# An antibody Fv against an ArnR1-like winged helix-turn-helix protein

The target was an ArnR1-like winged helix-turn-helix domain-containing protein from unclassified Candidatus Bathyarchaeota: MIEEKDPINSAVLVSKRSRLEIYLDVLQAIANGTSKATRIMYSANLSWKPLKETLTFLTEKGLIEVKKSRKSKRYYITPKGLRVLEYFKKLQEKIFSSS

The starting binder was an antibody Fv with heavy and light variable domains: VH: EVQLLESGPELVRLGASVKVSCKASGYSYTYSFMYWVKQSHGKSLEWIGYITAESDYASYNQKFKGKATLTVDKSSSTAFMHLNSLTSEDSAVYYCARVDPSSYDGETLMYWGQGTSVTVSS VL: DIVMTQAAPSVPVTPGESVSISCRSSKSLLLFFDENELYWFLQRPGQSPQLLIYRASNRASGVPDRFSGSGSGTAFTLRISKVEAEDVGVYYCMQNADRPVTFGGGTKLDVK

All structures and binding outcomes here were computed, and none was measured. Numbering is sequential along each chain rather than by an antibody scheme. Binder residues are labelled heavy or light, and unlabelled residues belong to the target.

The site centred on the target's T78–P79 loop and the helix following it. That helix mixed hydrophobic and aromatic side chains (L82, V84, Y87, F88) with charged ones (K80, R83, E86, K90). Neighbouring strands contributed E65, K67 and Y76. Each mutant was made from, and compared with, the best design so far, called the parent.

## The P79 loop and its surroundings

The first mutant carried heavy F33W in CDR-H1, where the phenylalanine had rested against T78 and P79. When this edit was introduced, the prediction was much looser binding. The mutant could not be placed reliably on the target, so its contacts were unknown. The larger indole may not have fitted against a loop stiffened by proline. The parent was kept.

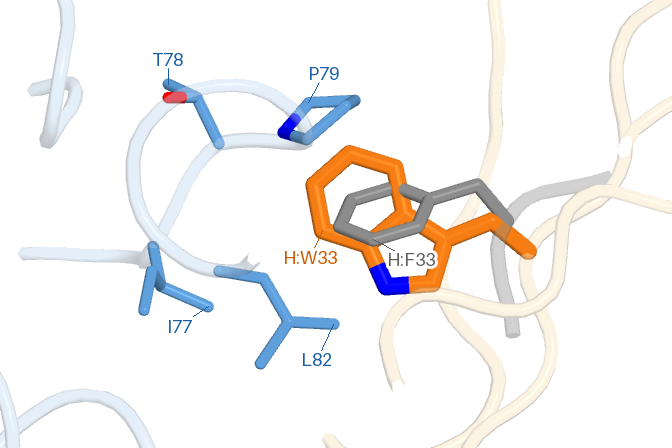
Heavy F33W is overlaid on the parent's pose, with the old side chain gray, the new one orange, and target I77, T78, P79 and L82 blue. The close-ups each come from a single predicted structure, whose polar contacts are dashed; the text goes by what most predictions agree on, which may be fewer bonds.

Heavy Y31F removed the hydroxyl from a CDR-H1 tyrosine that had hydrogen-bonded to the backbone of A31 and lain against A31, I77 and L82. In this mutant, the predicted interaction with the target was roughly preserved. The phenylalanine made no persistent contact, which suggested that the tyrosine's contacts had contributed little net energy. The edit was not carried forward.

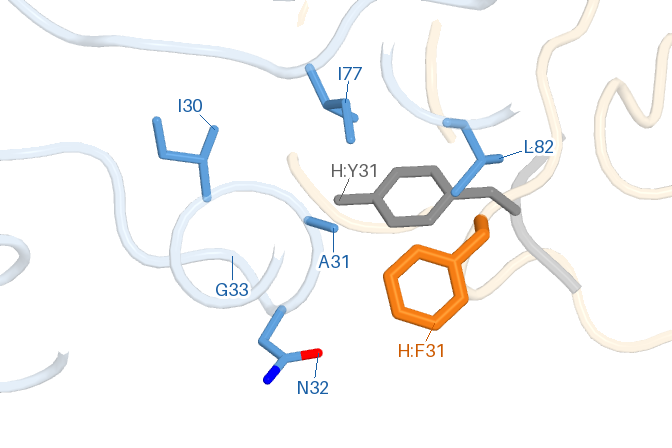
Heavy Y31F is shown with target A31, N32, I77 and L82.

Heavy P101R and heavy Y104G changed CDR-H3 together. The proline had sat against P79 and L82, its backbone hydrogen-bonded to R83, while the tyrosine had touched Y87 and K90. On evaluation, this binder was predicted to bind far more weakly than the parent. No dependable binding geometry emerged. Losing a proline and gaining a glycine could both have loosened the loop, and the arginine brought positive charge toward R83, but these effects could not be separated. Neither edit was kept.

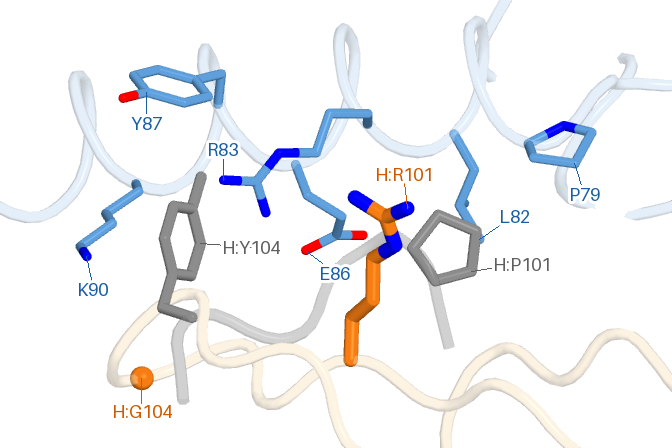
Heavy P101R and heavy Y104G are overlaid on the parent's pose beside target P79, L82, R83, Y87 and K90.

Heavy Y57R, heavy S59D and light R99L all altered partners of E65. Both CDR-H2 residues had hydrogen-bonded to it, the tyrosine also lying across E65, K67 and Y76, and the CDR-L3 arginine had formed a salt bridge with it. When binding was examined, the computed result was a large loss relative to the parent. The mutant's placement was uncertain. Removing a salt bridge and putting an aspartate near a glutamate plausibly cost more than the new arginine could recover. The parent stood.

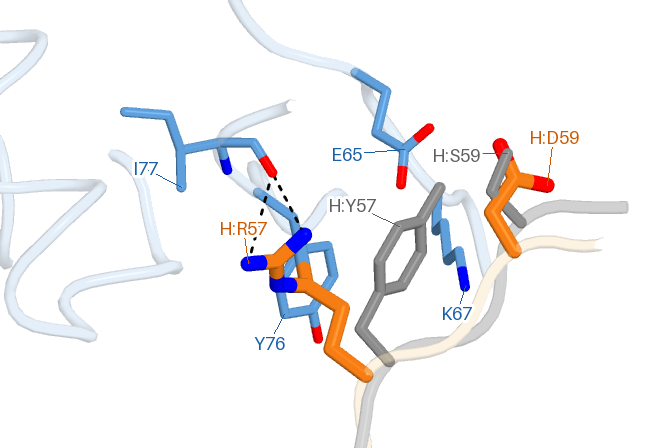
Heavy Y57R and heavy S59D are shown with target E65, K67, Y76 and I77.

The next mutant combined heavy F33Y, light F33I and light R55Y. Heavy F33 had covered T78 and P79, light F33 in CDR-L1 had met V84, Y87 and F88, and light R55 in CDR-L2 had leaned on R83 despite their like charges. As modelled, the combination appeared to impair binding severely. It gave no trustworthy pose and was discarded. Crowding at heavy position 33 would agree with the tryptophan result, although either light-chain edit could also have been responsible.

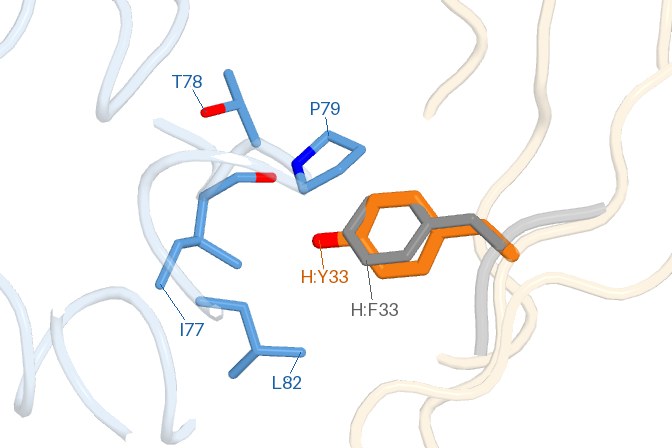
Heavy F33Y is overlaid on the parent's pose near target I77, T78, P79 and L82.

## The light chain along the helix

Light E35Q neutralized a CDR-L1 glutamate that had formed a salt bridge with R83 and had both touched and hydrogen-bonded to Y87. By prediction, the edit was likely a wash. The glutamine hydrogen-bonded to R83 and stayed against Y87. Elsewhere, heavy Y50 gained a hydrogen bond to E65 and heavy S102 lost touch with E86. A neutral polar partner for R83 seemed sufficient here, but the parent was retained.

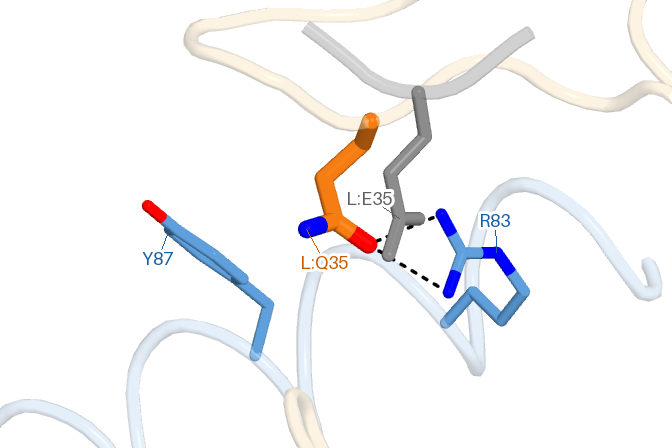
Light E35Q is shown with target R83 and Y87.

Light D98I replaced a CDR-L3 aspartate that had only grazed K80. With isoleucine introduced, the model showed looser binding. No reliable pose was available to explain why. Charges attract without close contact, so the aspartate may have helped offset the charge of K80 in a way that a hydrophobic side chain could not. The aspartate stayed.

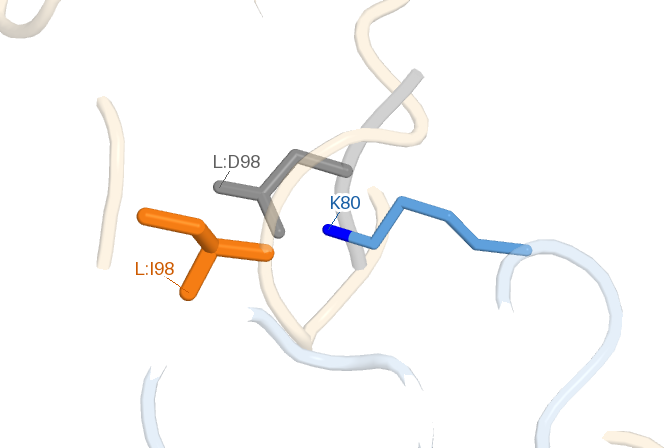
Light D98I is shown with target K80.

Light F33L exchanged the ring that had met V84, Y87 and F88 for a smaller aliphatic side chain. In this mutant, the computed interaction was about the same as before. The leucine reached only Y87. Heavy Y104 also lost contact with Y87, light F32 with L63, and light E35 lost its hydrogen bond to Y87. These contacts were apparently dispensable, though the edit offered no gain and was not adopted.

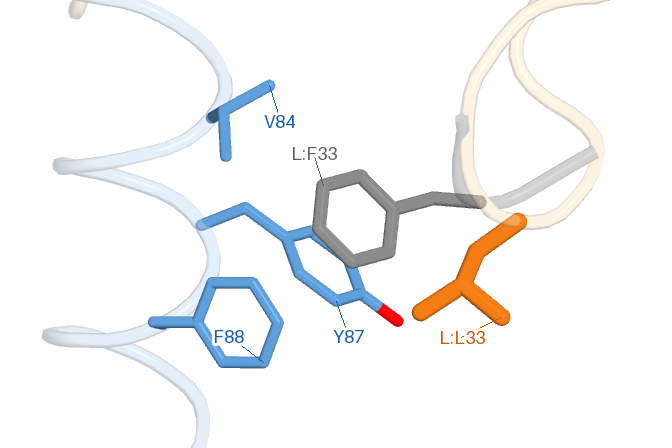
Light F33L is shown with target V84, Y87 and F88.

## The E65 strand and the helix's charged face

Heavy Y57H came paired with heavy Y104D. The first tyrosine had hydrogen-bonded to E65 and lain across E65, K67 and Y76, and the second had touched Y87 and K90. Once evaluated, this binder was predicted to bind more strongly than the parent. The histidine kept its predecessor's contacts, while the aspartate formed salt bridges with R83 and K90. Hydrogen bonds also appeared between heavy Y50 and E65 and between the heavy S102 backbone and R83. Better charge matching with the helix was a plausible reason, although neither edit was tested alone. This mutant became the parent.

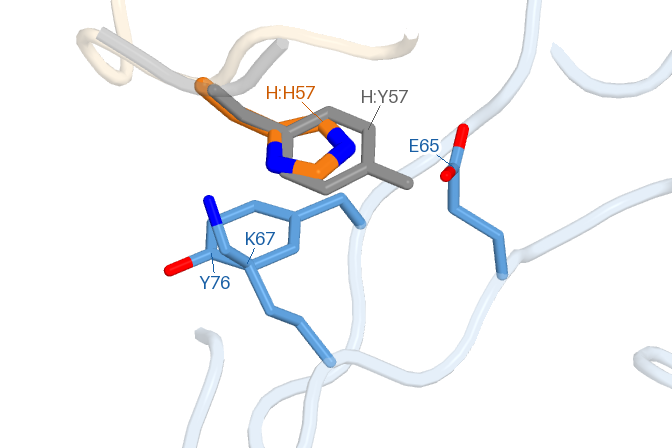
Heavy Y57H is shown with target E65, K67 and Y76.

Heavy H57F, heavy P101Y and light F33P followed. The histidine had hydrogen-bonded to E65 while covering the strands, the proline had sat against P79 and L82, and the phenylalanine had met V84, Y87 and F88. Examination of binding gave a large predicted loss relative to the parent. Heavy F57 still covered the strands but could not form the hydrogen bond, heavy Y101 touched L82 and R83 but not P79, and light P33 scarcely reached Y87. The recently gained hydrogen bonds from heavy Y50 and heavy S102 disappeared, as did the latter's contact with E86. Light F32 gained contact with Y87 and light E37 a salt bridge with R83, apparently too little to offset such widespread losses. The edits were dropped.

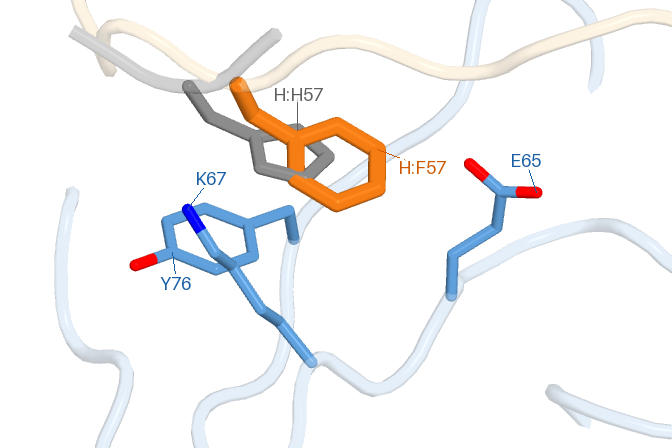
Heavy H57F is shown with target E65, K67 and Y76.

Another mutant joined heavy T30K in CDR-H1, heavy G106S in CDR-H3 and light R99K. Neither heavy-chain residue had made lasting contact with the target, whereas the arginine had rested on E65 and formed a salt bridge with it. In the model, these edits appeared to enhance binding. Light K99 kept the salt bridge, both new heavy-chain residues remained without steady contacts, and heavy S102 gained contact with L82. These small differences did not clearly explain the gain, though replacing glycine may have steadied CDR-H3. All three edits passed into the new parent.

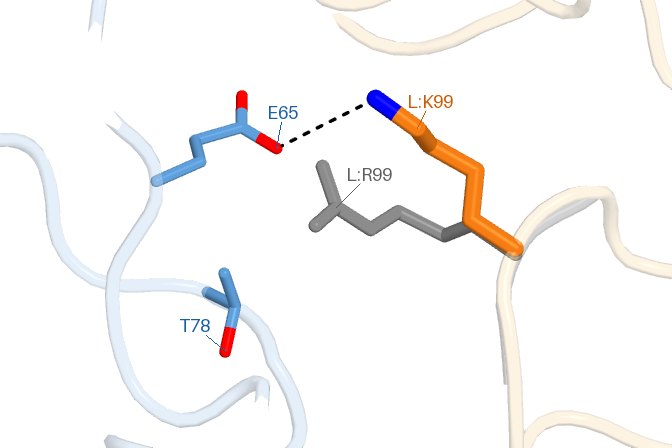
Light R99K is shown with target E65 and T78.

## The CDR3 loops against the helix

Heavy S103L enlarged a CDR-H3 serine that had only brushed R83 in the parent. The prediction marked it as a likely setback. The leucine brushed R83 just as lightly, so the contacts did not explain the loss. The serine was kept.

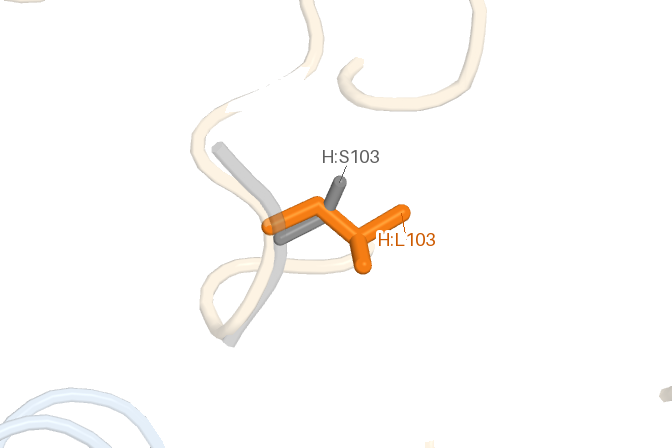
Heavy S103L is shown with no target residue near enough to be drawn.

Heavy Y35I, heavy S102T and light F33L were tried together. The CDR-H1 tyrosine had just reached P79, the serine had lain against L82 and E86, and the phenylalanine had met V84, Y87 and F88. When they were introduced, much looser binding was predicted. The mutant had no well-defined position on the target. Since light F33L alone had been tolerated in an earlier parent, suspicion fell on the heavy-chain edits, whose beta-branched side chains might have distorted the loops. The parent was unchanged.

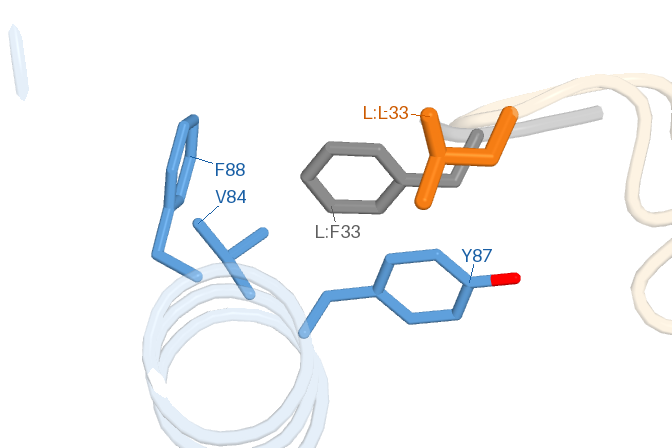
Light F33L is overlaid on the parent's pose beside target V84, Y87 and F88.

Heavy D100Y, heavy P101N and heavy S102G rewrote a stretch of CDR-H3. The aspartate had grazed L82, the proline had touched P79 and L82, and the serine had touched L82 and E86. In this mutant, the modelled interaction was weakened. The tyrosine found no steady partner, the asparagine kept the proline's contacts, and the glycine only skimmed R83 and E86. New contacts linked heavy Y31 and heavy S103 to E86 and heavy F33 to L82. However, heavy H57 left K67, and heavy D104 lost its salt bridges to R83 and K90. A more flexible loop may have held heavy D104 less well. The edits were not retained.

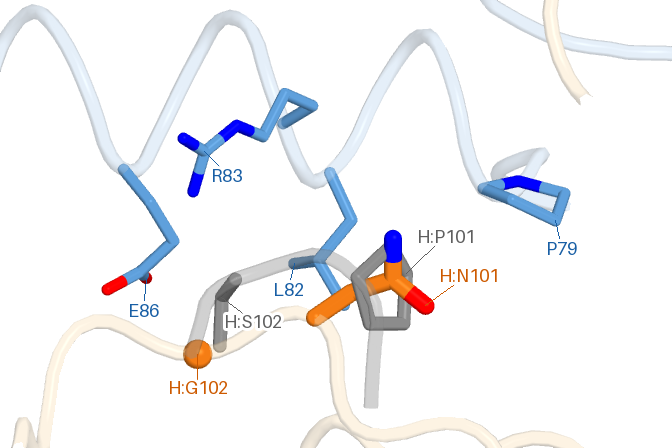
Heavy P101N and heavy S102G are shown with target P79, L82, R83 and E86.

Light A97L lengthened a CDR-L3 alanine whose backbone had hydrogen-bonded to K80. On evaluation, this binder was expected to bind more strongly than the parent. The leucine lay against K80, probably exploiting the hydrocarbon stem beneath the lysine's charged tip. Heavy Y35 settled onto P79, light L31 onto R83, and the heavy P101 backbone hydrogen-bonded to R83, while light F33 lost contact with F88. The edit was carried forward.

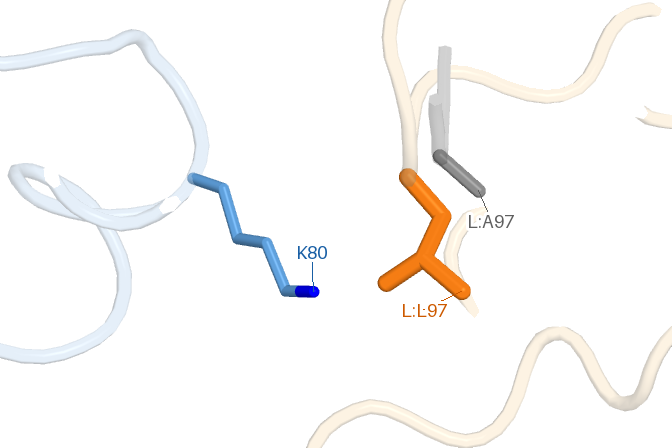
Light A97L is shown with target K80.

## The whole interface

The light A97L mutant was the best design overall and was predicted to bind far better than the start. It also carried heavy T30K, heavy Y57H, heavy Y104D, heavy G106S and light R99K.

Its sequence was: VH: EVQLLESGPELVRLGASVKVSCKASGYSYKYSFMYWVKQSHGKSLEWIGYITAESDHASYNQKFKGKATLTVDKSSSTAFMHLNSLTSEDSAVYYCARVDPSSDDSETLMYWGQGTSVTVSS VL: DIVMTQAAPSVPVTPGESVSISCRSSKSLLLFFDENELYWFLQRPGQSPQLLIYRASNRASGVPDRFSGSGSGTAFTLRISKVEAEDVGVYYCMQNLDKPVTFGGGTKLDVK

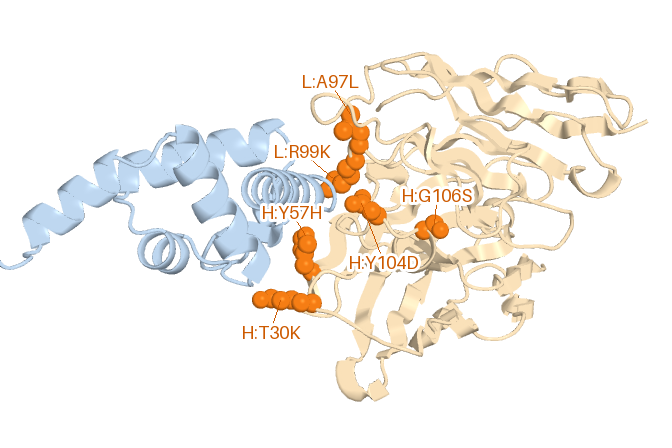
The final complex is shown with the target pale blue, the binder pale orange, and side chains that differ from the start as orange spheres.

## What this target wants from a binder

At the centre of the site, the predictions favored phenylalanine at heavy 33 against T78 and P79, with heavy P101 and heavy S102 against L82. Tryptophan at heavy 33 was costly by itself. Every mutant that replaced the proline or that serine also fared worse, though always with other edits present.

Around this centre, they favored complementary charge. The best design met R83 and K90 with heavy D104, and K80 with both a salt bridge from light D98 and hydrophobic contact from light L97. It surrounded E65 with hydrogen-bonding side chains at heavy 57 and heavy 59 and a positive one at light 99.

Conservative edits at heavy 31, light 33 and light 35 were tolerated, even where they removed visible contacts. The predictions disfavored isoleucine at light 98 and leucine at heavy 103, although the original residues hardly touched the target when those edits were tried. They also disfavored combinations that disrupted the polar partners of E65 or traded the CDR-H3 proline away while adding glycine.